Client: The target is UPF0587 protein GA18326 from Papilio xuthus: MVKIALQIKATLECVEKLYTNHPYYQWFLKLKCGSCGEVSEKFHDLTEAEKVPQKHNRSETNLLIKCKLCSRENSMDVIEGSNGVFTSNDVNKFKTIVIFDCRGVEPVDFEPKSGWIAEAEDDGKYI

The starting minibinder is: GKEELIKKIKEFLEIIDKAPKKDGRYVLTANFILSMSEDTGLAKQLKGAALIDENGKLNGESDDFSTPIPFEEKVVKKIKKKLKKILKELQ

The predicted pose of the binder on its target:
């Protein structure tokens, strides 16, 4: 069981906040099986809002995936409350924007899809 | 030079004006935003991502993103204002 943080790096102009449409954002990841080292050929996605039942118990997970090579059943969750907002204070630095709880798999590549939101700088003035 | 930058700024303003809108936000590609920022020093975008374990070890790293980013109208207005200011100073 491993916690993996996804950090983003950005430089901002006219933008104060950059974030995702949480909890609906689909995180597209290539996954490495912890048992045999097989890396998925395609990106798999998970989102906090979507849960699937696990066969052996009544618990739920955001992603249930069977290793293509060794057939081990692995799972991954978006950690509740871990989604972050990249701000002007974070410019040119990596900042955590989500954390995954990984059981049997590790993410090794990320492809951002649509669902990012860029908000304007707040002027902070009364007129 | 200067003439080439003027041409690029005018082109950027035109592309912004024609950009599709969704839910009151302009949709611009990451590559367009990156190109505009590299040429003008304005309007930045997502540059990279890293997957890091609890010990700070790198599991993976990504860059070269082309994902469209929807911008609030207020952000777009500020970008346009800054581009127009640069254009005026060059001319």

Consultant: All structures and binding changes discussed here are computed predictions, not experimental observations.

Client: The first candidate changes the binder's Q to S at position 45 and E to Q at position 72. What happens?

Consultant: The pair is predicted to be neutral. Both sit in loops, and the binder cannot be placed reliably on the target with or without them. The starting design remains the parent.

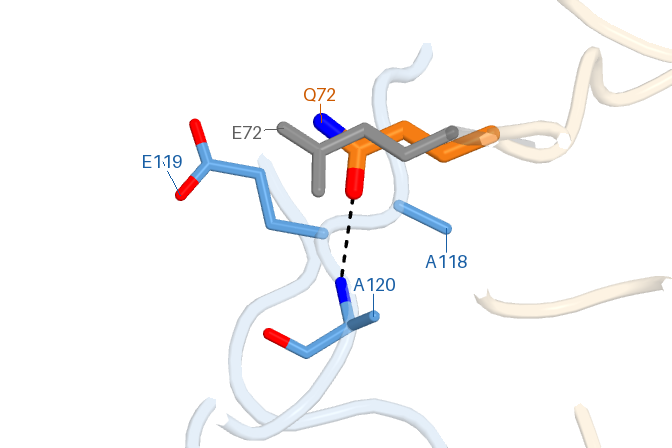
E to Q at position 72 near target A118, E119 and A120, with the old side chain gray, the new one orange and target residues blue. Dashes in these pictures mark polar contacts in a single prediction; only those that persist from model to model count as bonds in the text.

Client: What about E to R at position 54?

Consultant: That is expected to hurt. It reverses a loop charge, but with the docking uncertain, no contact explains the result.

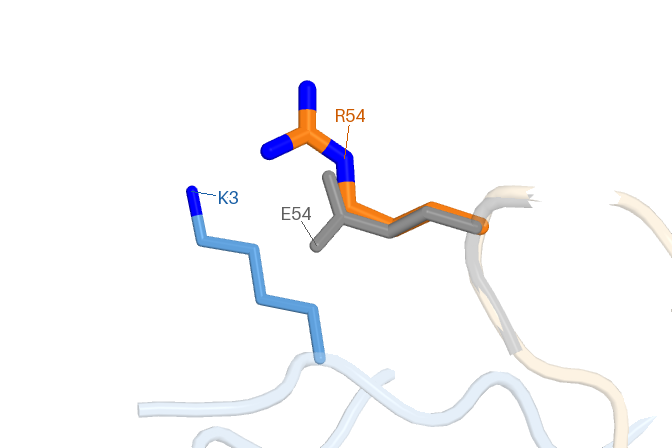
E to R at position 54, with target K3.

Client: And A to M at position 49?

Consultant: Predicted affinity is lower. The second strand gains a longer nonpolar side chain, but its partners cannot be identified.

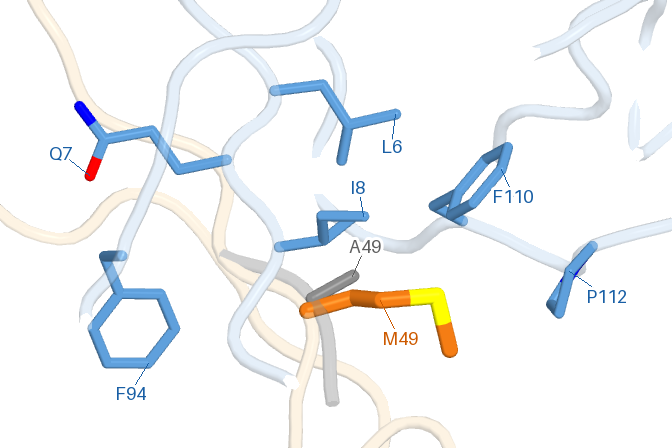
A to M at position 49, with target L6, I8 and F110.

Client: Suppose we combine L to N at position 42 with L to I at position 51?

Consultant: This is a poorer predicted binder. A loop turns more polar and the second strand gains branching near its backbone. The placement stays doubtful, and neither change can be blamed alone.

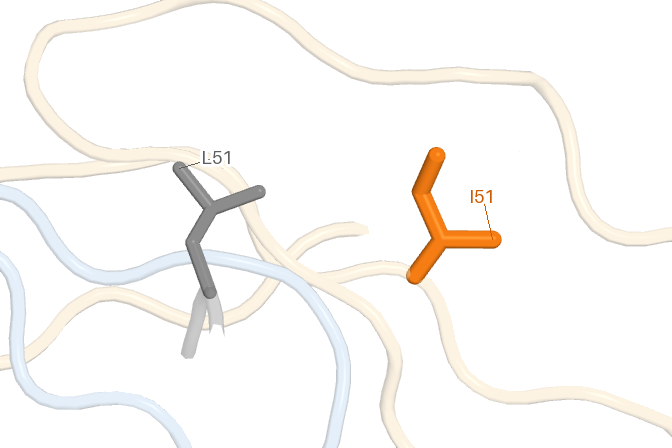
L to I at position 51, with the old binder overlaid on the new pose.

Client: How does D to W at position 53 fare?

Consultant: It is predicted to be deleterious. A bulky ring replaces a small loop acid without establishing a dependable interface.

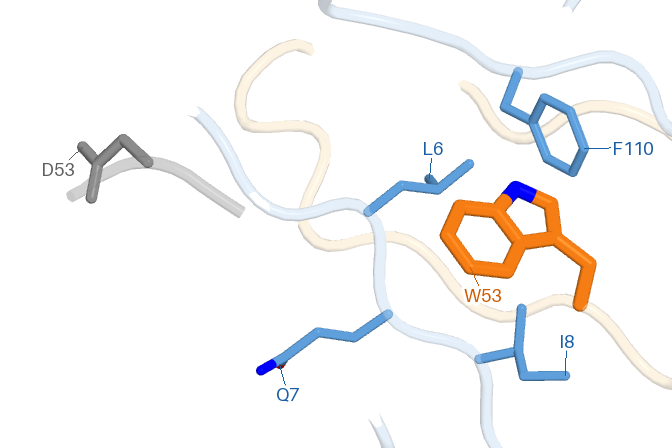
D to W at position 53, old binder overlaid on the new pose, with target L6, Q7, I8 and F110.

Client: And F to S at position 65?

Consultant: Expect it to hurt. The loop loses an aromatic surface, though what that surface touches in this parent is unclear.

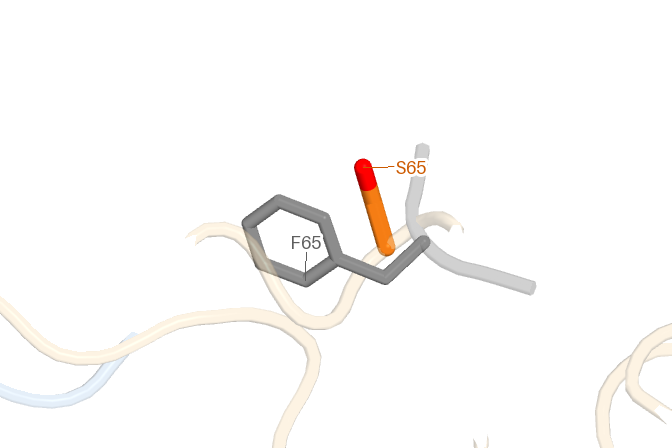
F to S at position 65, with the old binder overlaid on the new pose.

Client: What does K to Y at position 74 do?

Consultant: It lowers predicted affinity. The third helix trades a positive charge for a ring, with no trustworthy contacts to say why that matters.

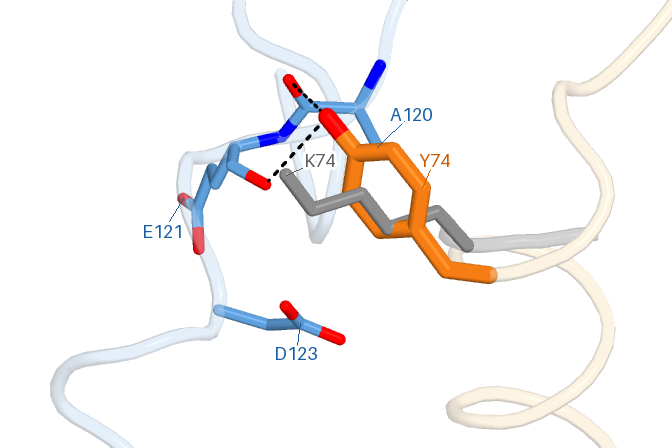
K to Y at position 74, with target A120, E121 and D123.

Client: How about L to K at position 51?

Consultant: The candidate is a poorer predicted binder. This strand position may prefer a nonpolar side chain, but the unsettled docking leaves that a guess.

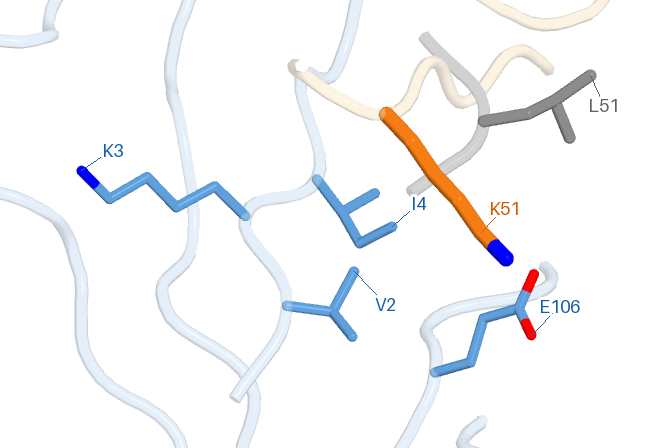
L to K at position 51, old binder overlaid on the new pose, with target V2, I4 and E106.

Client: And L to R at position 42?

Consultant: The prediction is deleterious. The loop gains a charge, and the binder's position remains too uncertain to suggest a cause.

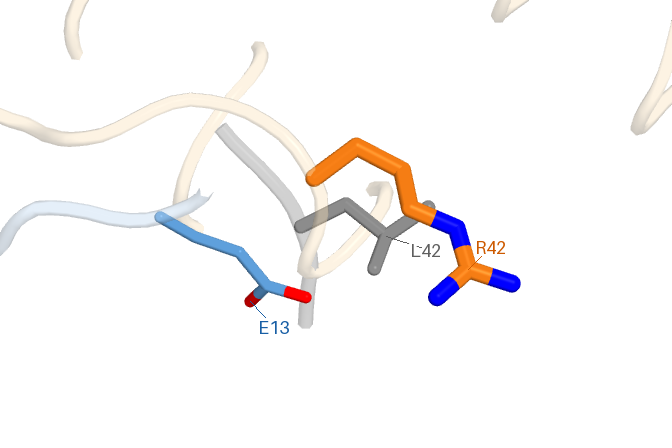
L to R at position 42, with target E13.

Client: What comes of L to F at position 51?

Consultant: Predicted affinity is about the same. There is now a credible pose, with the ring against target I4, L6, L29 and P107 through F110. That largely nonpolar patch plausibly suits phenylalanine, but with no predicted gain, the starting design is still the parent.

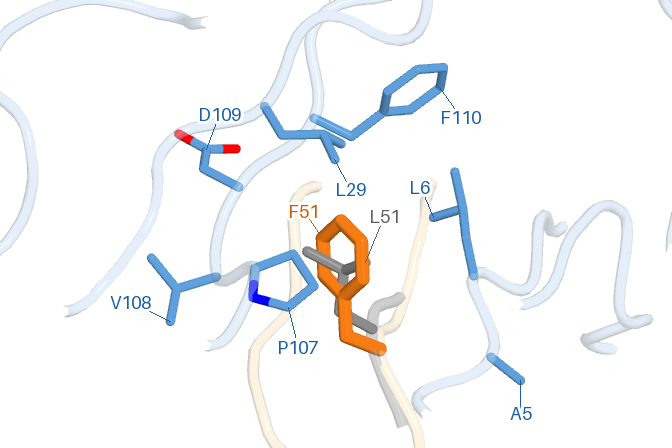
L to F at position 51, with target L6, L29, V108 and F110.

Client: What about P to L at position 70?

Consultant: It is expected to help greatly. Where the parent has no reliable placement, binder L70, in the fourth strand, forms backbone hydrogen bonds with target W116 and A118 and rests against I117. Proline lacks a backbone NH, so replacing it probably lets the strands pair, with leucine adding nonpolar contact. This becomes the parent.

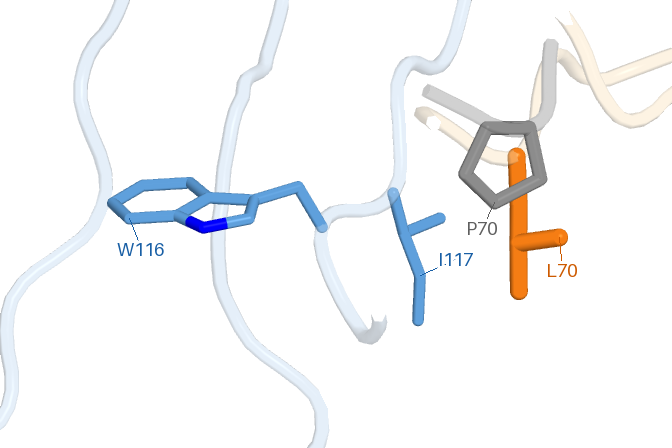
P to L at position 70, with target W116 and I117.

Client: And K to R at position 82?

Consultant: Predicted affinity drops. From the third helix, either side chain forms a salt bridge with target E13 and touches C14, so the contacts do not explain the loss.

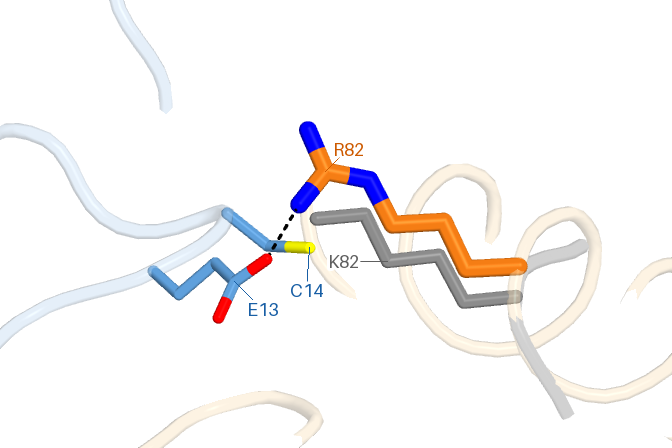
K to R at position 82, with target E13 and C14.

Client: How does L to R at position 51 fare?

Consultant: It is predicted to be strongly deleterious. Leucine nestles against target I4, L6 and P107 through D109. Arginine leaves that patch, hydrogen bonding to target Q7 and touching F94. Binder K47 and G48 also lose their backbone bonds to target K9, which binder A49 takes over. The strand apparently slips out of register to avoid burying a charge, a reading consistent with the results for lysine and phenylalanine.

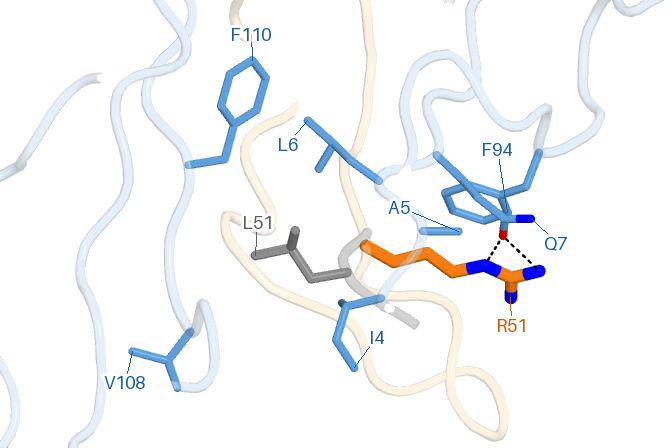
L to R at position 51, with target I4, L6, Q7 and F94.

Client: What about N to T at position 59 with F to V at position 71?

Consultant: Together they are expected to hurt. In the third strand, asparagine's hydrogen bond to target E106 gives way to threonine touching E106 and bonding to the backbone of target P107. In the fourth, valine keeps phenylalanine's contact with target A118, and elsewhere binder L51 reaches target L29. The lost bond or the smaller nonpolar side chain could be responsible.

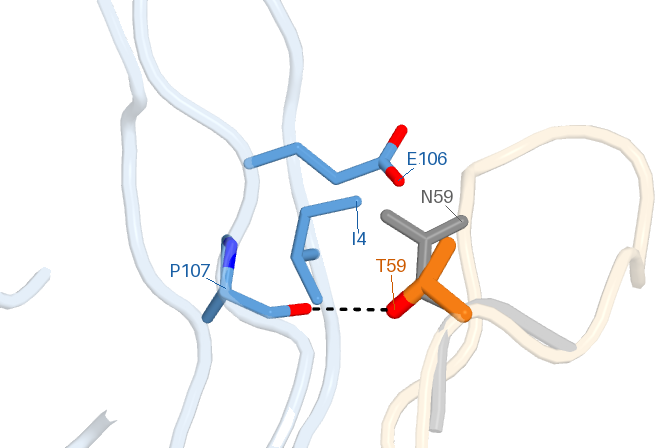
N to T at position 59, with target I4, E106 and P107.

Client: And A to M at position 50 with E to T at position 72?

Consultant: This is a better predicted binder, and the new parent. Methionine keeps alanine's backbone bond to target Q7 and contact with F94. Threonine, in a loop, keeps the backbone bond to target A118 and contact with E119, but trades a hydrogen bond to A120's backbone for one to D123. Binder K74 shifts from target A120 to D122 and D123, while binder R25 loses its salt bridge to target E119.

A short hydroxyl side chain may suit this acidic stretch. Charge removal alone is a doubtful explanation, since the earlier pair including glutamine here is predicted neutral, albeit on another parent. Neither change can take sole credit.

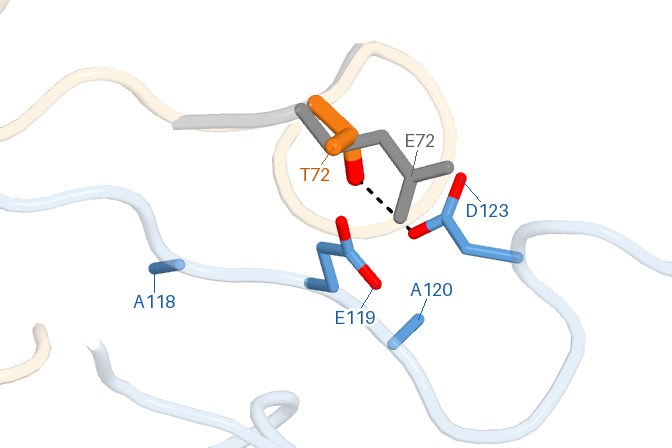
E to T at position 72, with target A118, E119, A120 and D123.

Client: What does Q to L at position 45 do?

Consultant: It is predicted to be neutral, so the parent stays. The loop keeps its backbone bond to target T11, and leucine adds contact with target L12 and V15, but binder L46 loses touch with target W116. These effects may cancel.

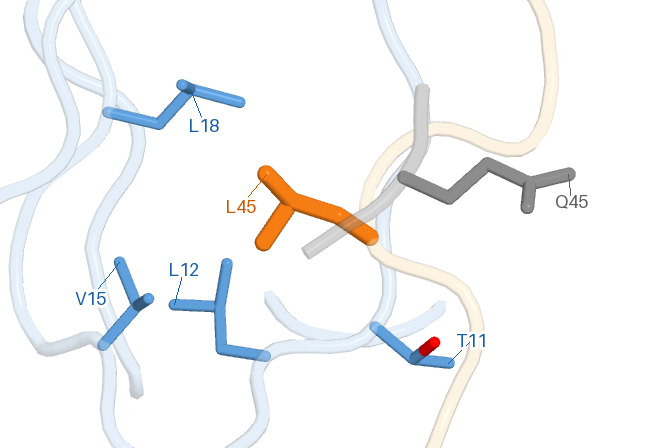
Q to L at position 45, with target T11, L12 and V15.

Client: And P to D at position 68?

Consultant: That is predicted to be beneficial, and it is kept. Proline, in the fourth strand, lies against target S114, whereas aspartate only grazes S114, G115 and W116. Elsewhere, binder Q45 gains a hydrogen bond to the backbone of target E13 and contact with V15. Aspartate's own contacts explain little; perhaps removing proline lets the backbone settle.

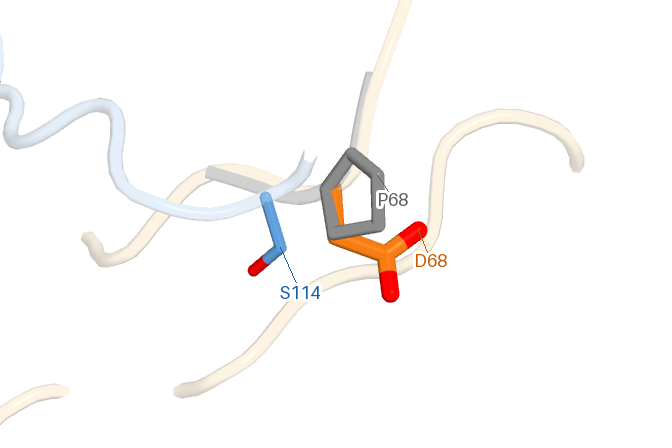
P to D at position 68, with target S114.

Client: Which design is best overall?

Consultant: This latest parent, a far better predicted binder than the start, with a confidently modelled interface. It carries A to M at position 50, P to D at position 68, P to L at position 70 and E to T at position 72.

Its sequence is: GKEELIKKIKEFLEIIDKAPKKDGRYVLTANFILSMSEDTGLAKQLKGAMLIDENGKLNGESDDFSTDILFTEKVVKKIKKKLKKILKELQ

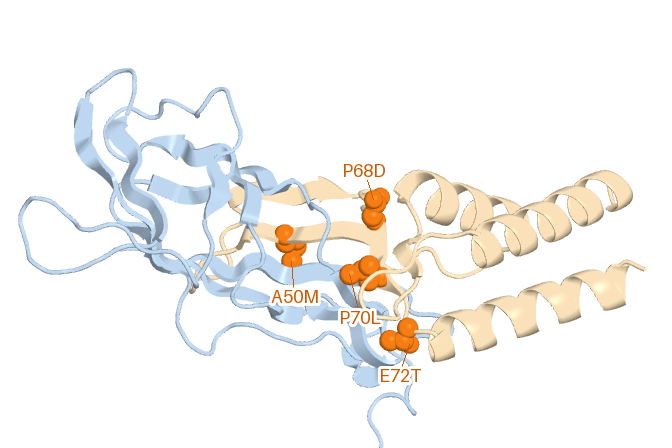
The whole final complex, target pale blue and binder pale orange, with side chains that differ from the start as orange spheres.

Client: So what does this target want from a binder?

Consultant: The predictions favor backbone pairing along two target strands. Binder K47, G48, M50 and I52 pair with target K9, Q7 and A5, while binder L70 and T72 pair with target W116 and A118.

Among binder side chains, they favor nonpolar leucine at 51, facing target I4, L6 and V108, and at 70, against target I117. Aspartate suits 68, and threonine at 72 beside lysine at 74 fits the acidic stretch around target D123. Methionine at 50, asparagine at 59 and phenylalanine at 71 are worth keeping, though these, like threonine 72, are only assessed in pairs.

They disfavor proline at 68 or 70, positive charge at 51, and arginine for lysine at 82. Extra nonpolar contact alone, as with leucine at 45, brings no predicted gain.